# Designing a minibinder against an amidotransferase, swap by swap

Our target is the glutamyl-tRNA amidotransferase from the Parcubacteria group, and our binder is a minibinder of 65 residues.

Target sequence: MLKEKIQADLKNSMKQKEELTLSVLRMLSAAIVNKEKEKRFKSGQSQDIALTDEEIIEVIATEIKKRKEAALAYEQGDRKELSEKEKKEAEILQQYLPEQLSEAEVKKLVKTAIEKVGAKTQKDMGKVMQELMPKVKGKADGSLVSKLVKDLLSQEL
Starting binder sequence: MDEAVRFYRRVKRGLSDEELEEAIKEYEEIMNTETDEEKVERAAEYYDIFRAALIARFRRRRRRR

Predicted complex (target, then binder):
Amino acid sequence: MLKEKIQADLKNSMKQKEELTLSVLRMLSAAIVNKEKEKRFKSGQSQDIALTDEEIIEVIATEIKKRKEAALAYEQGDRKELSEKEKKEAEILQQYLPEQLSEAEVKKLVKTAIEKVGAKTQKDMGKVMQELMPKVKGKADGSLVSKLVKDLLSQEL
Amino acid sequence: MDEAVRFYRRVKRGLSDEELEEAIKEYEEIMNTETDEEKVERAAEYYDIFRAALIARFRRRRRRR
Repeated sequence: MLKEKIQADLKNSMKQKEELTLSVLRMLSAAIVNKEKEKRFKSGQSQDIALTDEEIIEVIATEIKKRKEAALAYEQGDRKELSEKEKKEAEILQQYLPEQLSEAEVKKLVKTAIEKVGAKTQKDMGKVMQELMPKVKGKADGSLVSKLVKDLLSQEL
Repeated sequence: MDEAVRFYRRVKRGLSDEELEEAIKEYEEIMNTETDEEKVERAAEYYDIFRAALIARFRRRRRRR
């Protein structure tokens, strides 16, 4: 379970005095707790509700995005040391996401999805994405996936 | 009024970049040394708030300069 792995790595980072990793994982744990509180509120239940692994992956993706945006802001403000710290934090969080697909692997999946649904034009984009989404969600950048689908549909595959 | 609320009020009163960075470092140190789960969770929350405030200042300065 992903939450258990995060807690184990948090404990190991304390033992190893890995300060950046510990700080990042404690931030992540706090974000997970906040999301659990939000889920409990929406469900109307009075007891704590644990997030699923898929929900935790979404929390992680959000935390990565925040850090990548912060790194850009710091770089543009000529604070490269702060920018690099944000980038390193994002790298630590990236380790908890499913193995990411290469562009070549995504392209292969896109081609297979297009063939499977018989897609020929941009009008078929929705059918292609519906077939493809379960196979790429959490494993590839959505912008890359959309771009590859558009490009391959333009080639009338 | 607890210490975290006082830090938040200082942010609203326009702490310098250096003061924000110092506050961020203070809460990061708490997250690295504290063992009480509730204190760590609170420190992480305020750490996030102060980081967001500092980042927002860098974005504002780019637009104004």

Every structure and every binding effect here is computed, not measured, so experiments could tell a different story.

## N32S/R51F

Our first variant joins two swaps, N32S in the binder's helix 2 and R51F in its helix 3. It is predicted to destabilize the complex strongly, so the starting design remains the working design. Before the swaps, binder N32 rests against target E19 and L22, while binder R51 forms salt bridges with target E86 and E89, despite having target R67 nearby. The variant gets no reliable modelled placement, so there are no new contacts to read. Phenylalanine has no charge to offer those two acids, which probably hurts, though N32S may share the blame.

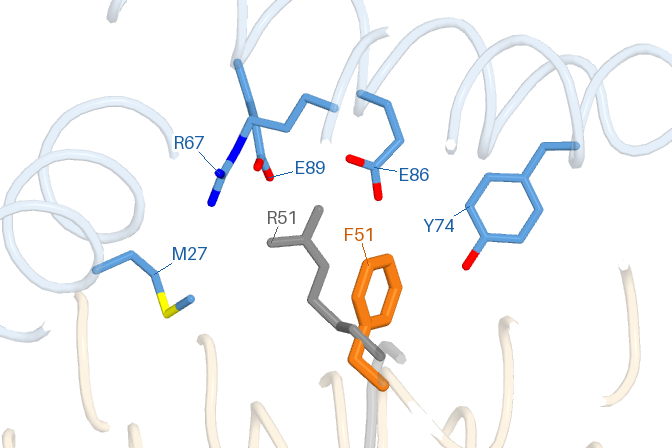
Close-up of R51F laid onto the earlier design's pose, with the old side chain in gray, the new one in orange and target residues M27, R67, Y74, E86 and E89 in blue. In every panel, a dashed line is a polar contact in that particular model; the discussion ignores those that don't recur across predictions.

## E21K/R51A

Now R51 becomes alanine, and E21 in helix 2 becomes lysine. The predicted effect is again strongly negative, and the working design stands. Binder E21 starts out in a salt bridge with target R79, so lysine would put a positive charge where a negative one was pairing with arginine. Alanine at 51 has neither the charge nor the length of arginine. Both changes plausibly cost something, but the model again finds no trustworthy pose, and the pair can't be separated.

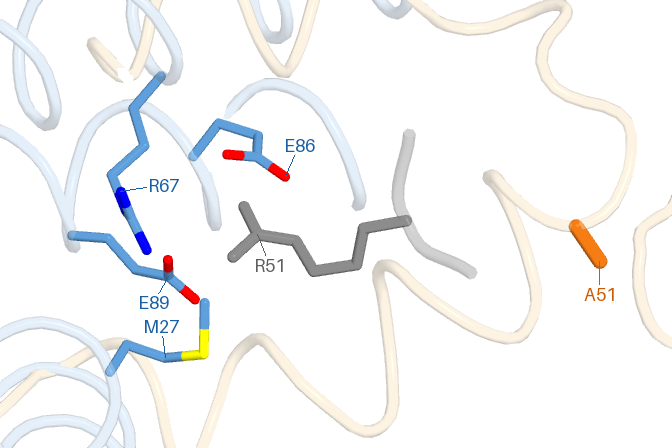
Close-up of R51A laid onto the earlier design's pose, with target residues M27, R67, E86 and E89.

## M31L/F58V

Here are two swaps among nonpolar residues: M31L in helix 2 and F58V in helix 3. This variant is expected to enhance affinity by a large margin, and it becomes the working design. Binder L31 still touches target M27, adds contact with target S23, and keeps its backbone hydrogen bond to target R26. Binder V58 gives up F58's contacts with target G77 and R79 but stays against Y74. Nearby, binder Y47 gains a hydrogen bond to target K85. Smaller, still greasy side chains may simply fit better here, although we can't say which swap matters more.

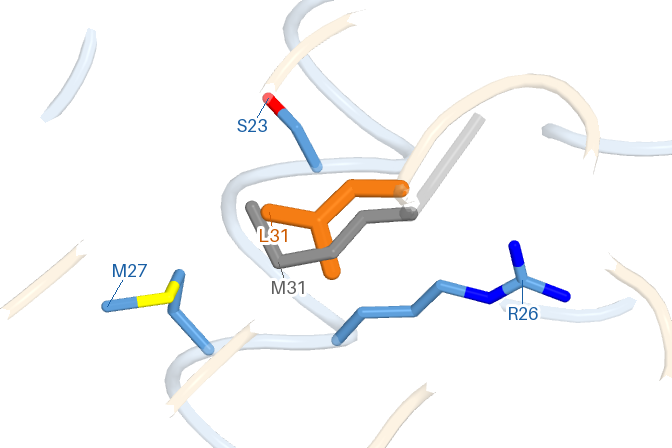
Close-up of M31L, with target residues S23, R26 and M27.

## L31Y/D48E

Back to position 31, this time with tyrosine, alongside D48E in helix 3. The modelled interface deteriorates badly, so L31 and D48 stay. Binder Y31 actually gains contacts, including a hydrogen bond to target S23. Binder D48, however, had a salt bridge with target K66; E48 loses it and sits near target E63, a like charge. That lost charge pairing is one likely cost, and the bulk of tyrosine may be another.

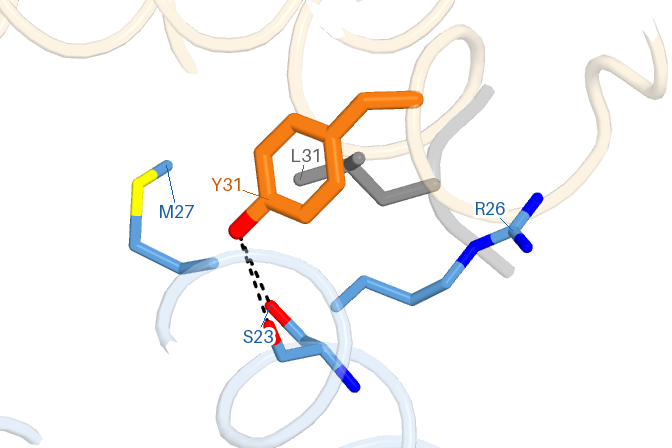
Close-up of L31Y, with target residues S23, R26 and M27.

## L31P/Y47S

Next, proline goes in at 31 and serine at 47, in helices 2 and 3. This variant ranks far worse, and the working design is unchanged. Binder P31 no longer reaches target M27, and binder S47 only grazes that same methionine, where Y47 had rested against it and bonded to target K85. Proline is also a poor guest inside a helix. The likely common thread is lost nonpolar contact around M27, to which both swaps contribute.

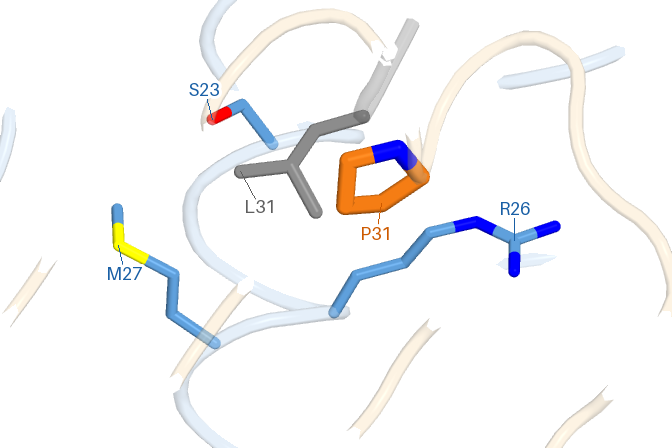
Close-up of L31P, with target residues S23, R26 and M27.

## N32D/L54Y

This pair puts an acid at 32 in helix 2 and a tyrosine at 54 in helix 3. It is predicted to destabilize the complex strongly, and neither swap is kept. Binder D32 still lies against target E19, but now as one negative charge beside another, a probable source of repulsion. Binder Y54 keeps L54's contact with target Y74 and even adds a hydrogen bond to target R79. That extra bond doesn't rescue the pair.

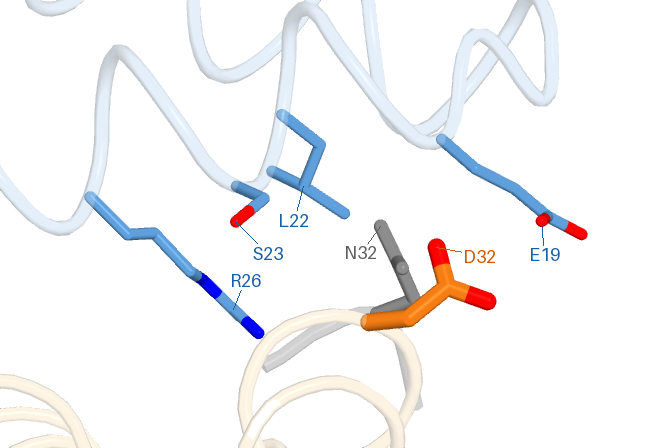
Close-up of N32D, with target residues E19, L22, S23 and R26.

## E41D/R51K

Both swaps, in helix 3, preserve charge: E41D shortens an acid, and R51K exchanges one basic residue for another. The variant ranks worse, so the working design holds. Binder K51 retains the salt bridges to target E86 and E89, with target R67 still close by. Binder E41 lightly touches target V33 and K37, whereas D41 grazes A30 instead, perhaps because it is shorter. The contacts don't tell us how much of the predicted loss belongs to lysine.

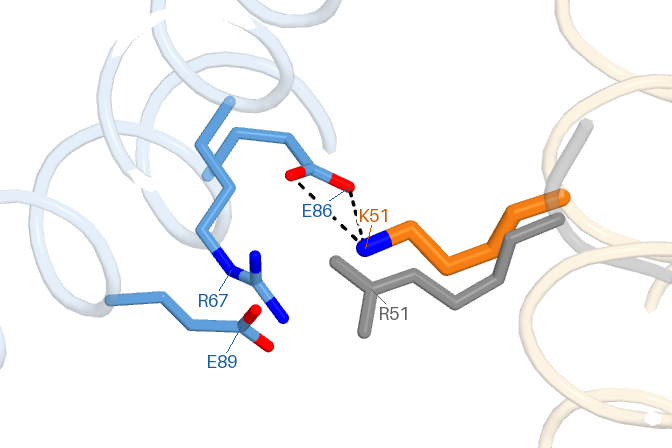
Close-up of R51K, with target residues R67, E86 and E89.

## N32I/R62V

Now isoleucine replaces N32 in helix 2, and valine replaces R62 in helix 3. The predicted effect is positive, and this variant becomes the working design. Binder I32 still rests against target E19, just as N32 did, and binder V62 still rests against target Q76. So the partners are the same, while the side chains are less polar. Perhaps burying nonpolar surface helps, but the contacts alone don't explain the gain, and the two swaps share the credit.

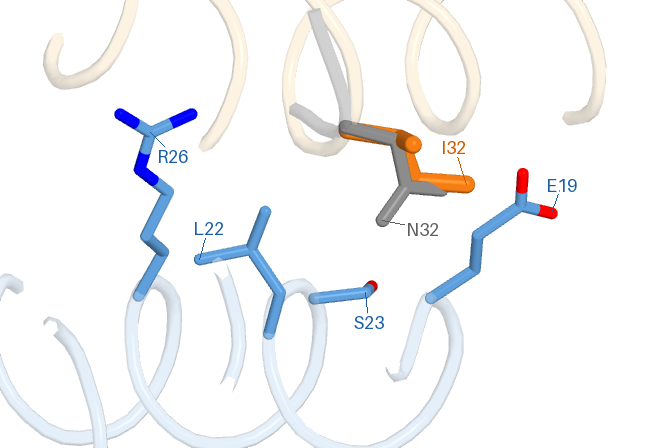
Close-up of N32I, with target residues E19, L22, S23 and R26.

## E34S/Y47R

E34 sits in the loop after helix 2, and it becomes serine while Y47 in helix 3 becomes arginine. This one is expected to reduce affinity, so both original residues remain. Binder S34 keeps the backbone hydrogen bond to target R26, which doesn't depend on the side chain. Binder R47 stays against target M27 and gains a salt bridge with target E89, but it also brings a positive charge near target R67 and K85. That crowd of like charges may outweigh the new pairing.

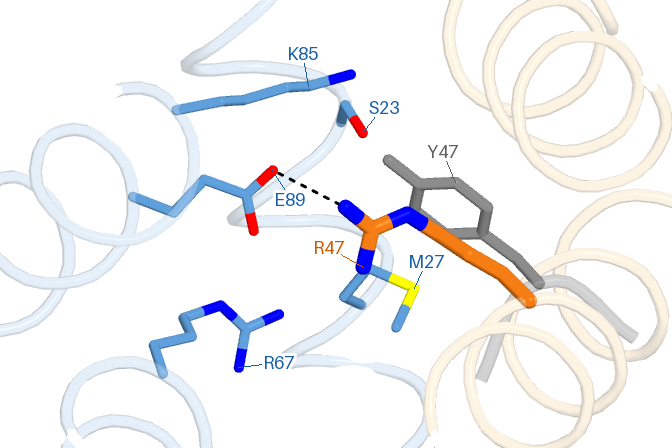
Close-up of Y47R, with target residues S23, M27, R67, K85 and E89.

## E21L/L31M

Two helix 2 swaps come next: E21L, and a return to methionine at 31. The complex is predicted to be less stable, and the working design keeps E21 and L31. Binder L21 trades the salt bridge with target R79 for contact with target L82, while binder E18 picks up a salt bridge with R79. Binder M31 has the same listed partners as L31, target R26 and M27. The contacts therefore don't reveal which swap does the damage.

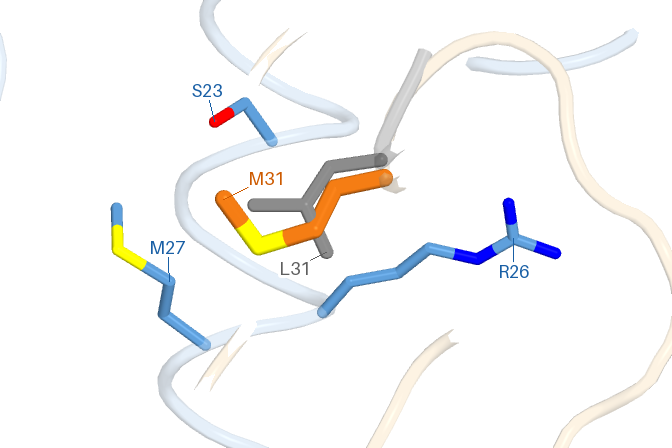
Close-up of L31M, with target residues S23, R26 and M27.

## V5E/E29R

V5 in helix 1 and E29 in helix 2 now become glutamate and arginine. The predicted effect is essentially nil, and the working design stays put. Neither residue has lasting contact with the target before or after the swap. Changing charge this far from the partner probably has little to act on.

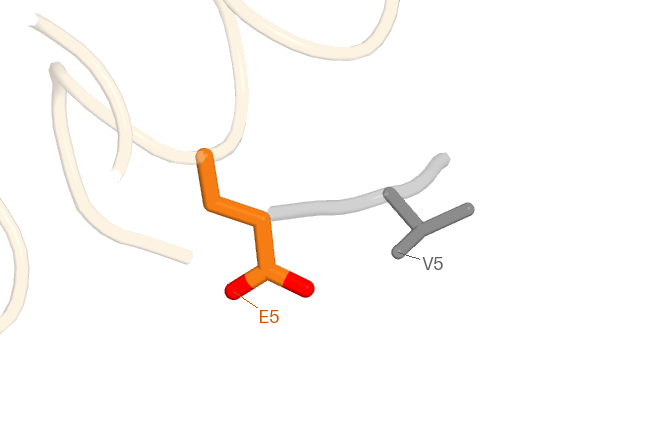
Close-up of V5E, with the old binder laid onto the new pose and no target residue close enough to be drawn.

## V40Q/V58F

In helix 3, V40 becomes glutamine and V58 goes back to phenylalanine. The modelled interface deteriorates, so both valines stay. Binder Q40 still rests against target R26. Binder F58 regains target G77 and R79 while keeping Y74, yet the wider contact brings no predicted benefit. The contacts don't explain the loss; F58's extra bulk is one candidate, and the polar Q40 is another.

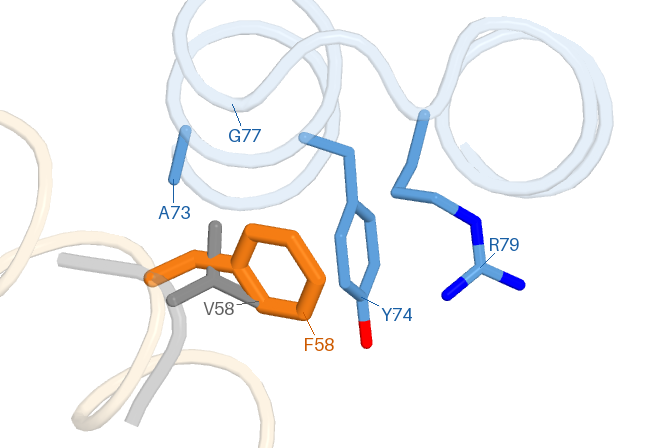
Close-up of V58F, with target residues A73, Y74, G77 and R79.

## T35I/R61Q

T35 in the loop becomes isoleucine, and R61 in helix 3 becomes glutamine. This variant ranks about level with the working design, which is kept. Binder position 35 only brushes target R26 with either residue, and position 61 has no lasting target contact. With so little touching the target, a flat prediction is unsurprising.

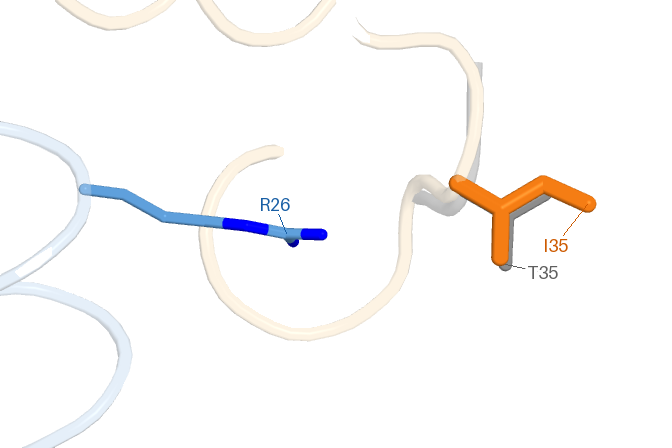
Close-up of T35I, with target residue R26.

## L31Y/D48N

Tyrosine returns at 31, now with D48N. The variant is expected to reduce affinity, and the working design is retained. As before, binder Y31 gains a hydrogen bond to target S23 and keeps touching M27. Binder N48 is uncharged, so the salt bridge with target K66 disappears, and binder R51 also loses its pairing with target E89. Fewer opposite-charge pairs may explain the decline, though tyrosine's size remains a suspect.

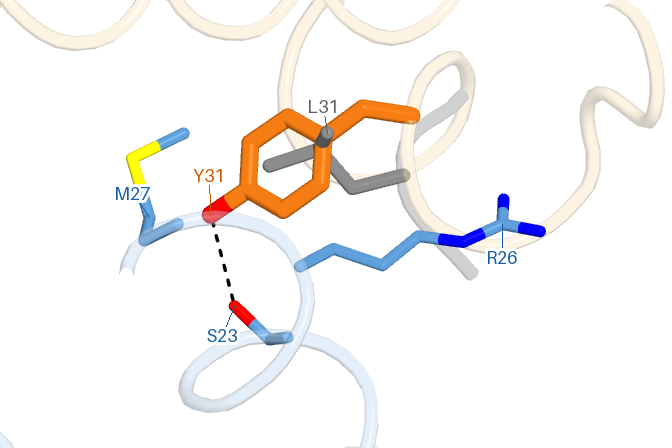
Close-up of L31Y, with target residues S23, R26 and M27.

## E21M/R61H

E21 in helix 2 becomes methionine, and R61 in helix 3 becomes histidine. No clear change is predicted, and the working design carries on. Binder M21 merely grazes target R79, so the salt bridge is gone, and position 61 still doesn't engage the target. The E21 pairing thus seems to contribute little overall, perhaps because it sits at an exposed edge.

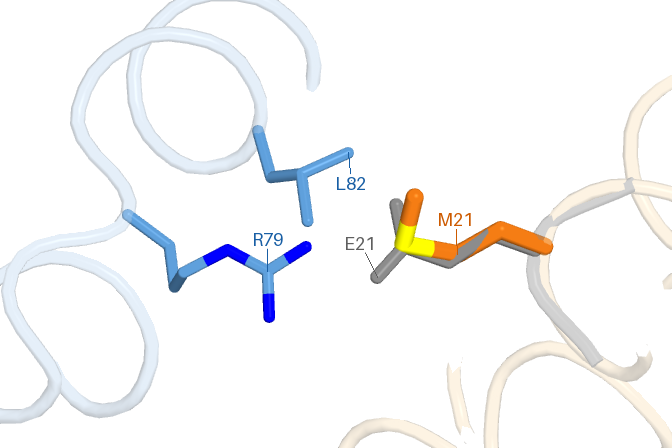
Close-up of E21M, with target residues R79 and L82.

## E21Q/L31R

Here E21 becomes glutamine and L31 becomes arginine, both in helix 2. The variant is predicted to destabilize the complex strongly, so neither is adopted. Binder Q21 keeps a hydrogen bond to target R79. Binder R31 hydrogen-bonds to target S23, but its contact with target M27 is gone, and binder Y47 and D48 lose M27 as well. A charged side chain is a poor match for a greasy methionine, which likely counts against R31.

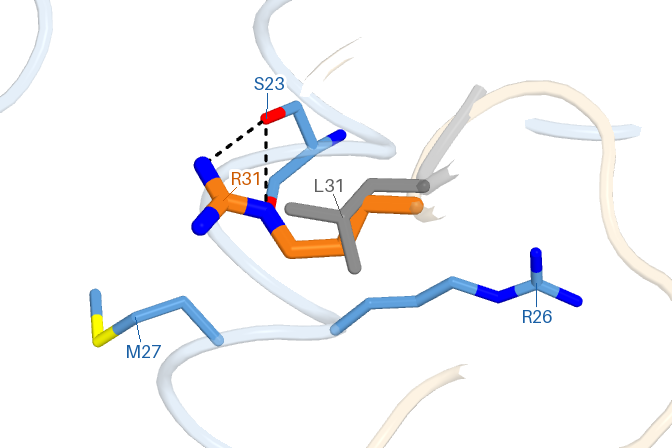
Close-up of L31R, with target residues S23, R26 and M27.

## L31E/D48E

This variant puts glutamate at both 31 and 48. It ranks far worse, and the working design is untouched. Binder E31 bonds to target S23 but drops M27, while its backbone still holds target R26. Binder E48 only skims target K66, without the salt bridge or the M27 contact that D48 provides. Losing nonpolar contact at M27 is again a likely cost, shared with the weaker partner at 48.

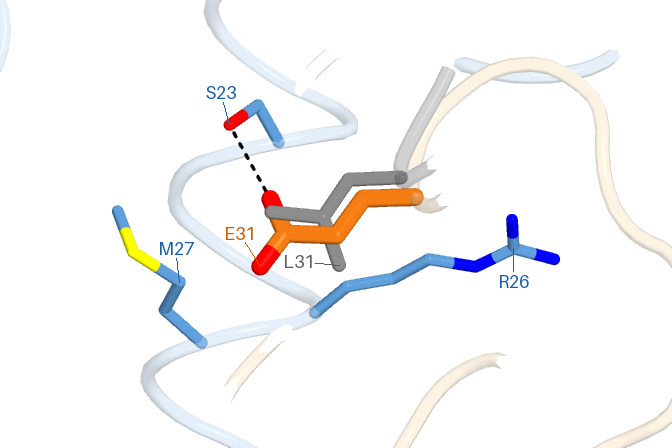
Close-up of L31E, with target residues S23, R26 and M27.

## The best design

The overall best is the design carrying M31L, N32I, F58V and R62V, and it is predicted to bind far better than the start.

Final binder sequence: MDEAVRFYRRVKRGLSDEELEEAIKEYEEILITETDEEKVERAAEYYDIFRAALIARVRRRVRRR

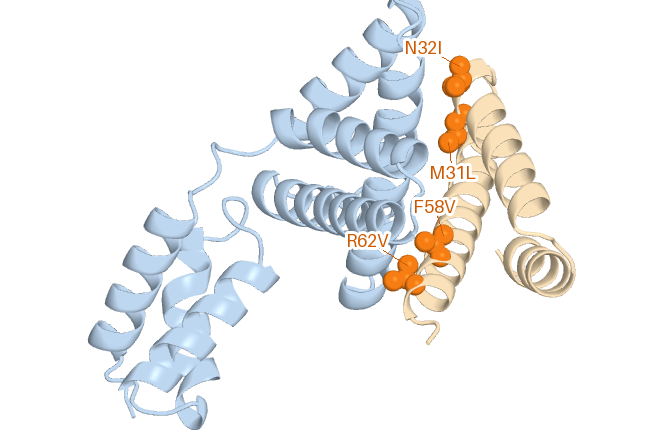
The whole final complex, with the target in pale blue, the binder in pale orange and the side chains that differ from the start as orange spheres.

## What this target wants from a binder

The predictions favor a compact, greasy side chain at binder position 31, facing target M27. Leucine does best; tyrosine, proline, arginine, glutamate and methionine all come with predicted losses, though always beside a second swap. Hydrogen bonds to target S23 never make up for it.

Position 51 favors arginine, facing target E86 and E89. Phenylalanine and alanine fare very badly in company, and even lysine, which keeps the charge, comes with a loss. At 48, aspartate looks worth keeping for target K66 and M27, although its replacements were only tried alongside changes at 31. At 47, tyrosine suits M27 better than serine or arginine seem to, with the same caution about paired swaps.

Valine at 58, against target Y74, and the pair of isoleucine at 32 and valine at 62 are also favored. An acid at 32, beside target E19, is best avoided. Position 21 looks more forgiving: methionine costs nothing noticeable, despite losing the salt bridge with target R79.

Positions 5, 29, 35 and 61 hardly meet the target, and the swaps tried there change little. The broader lesson is to match greasy to greasy and charge to opposite charge, and not to assume that more contacts mean a better predicted binder.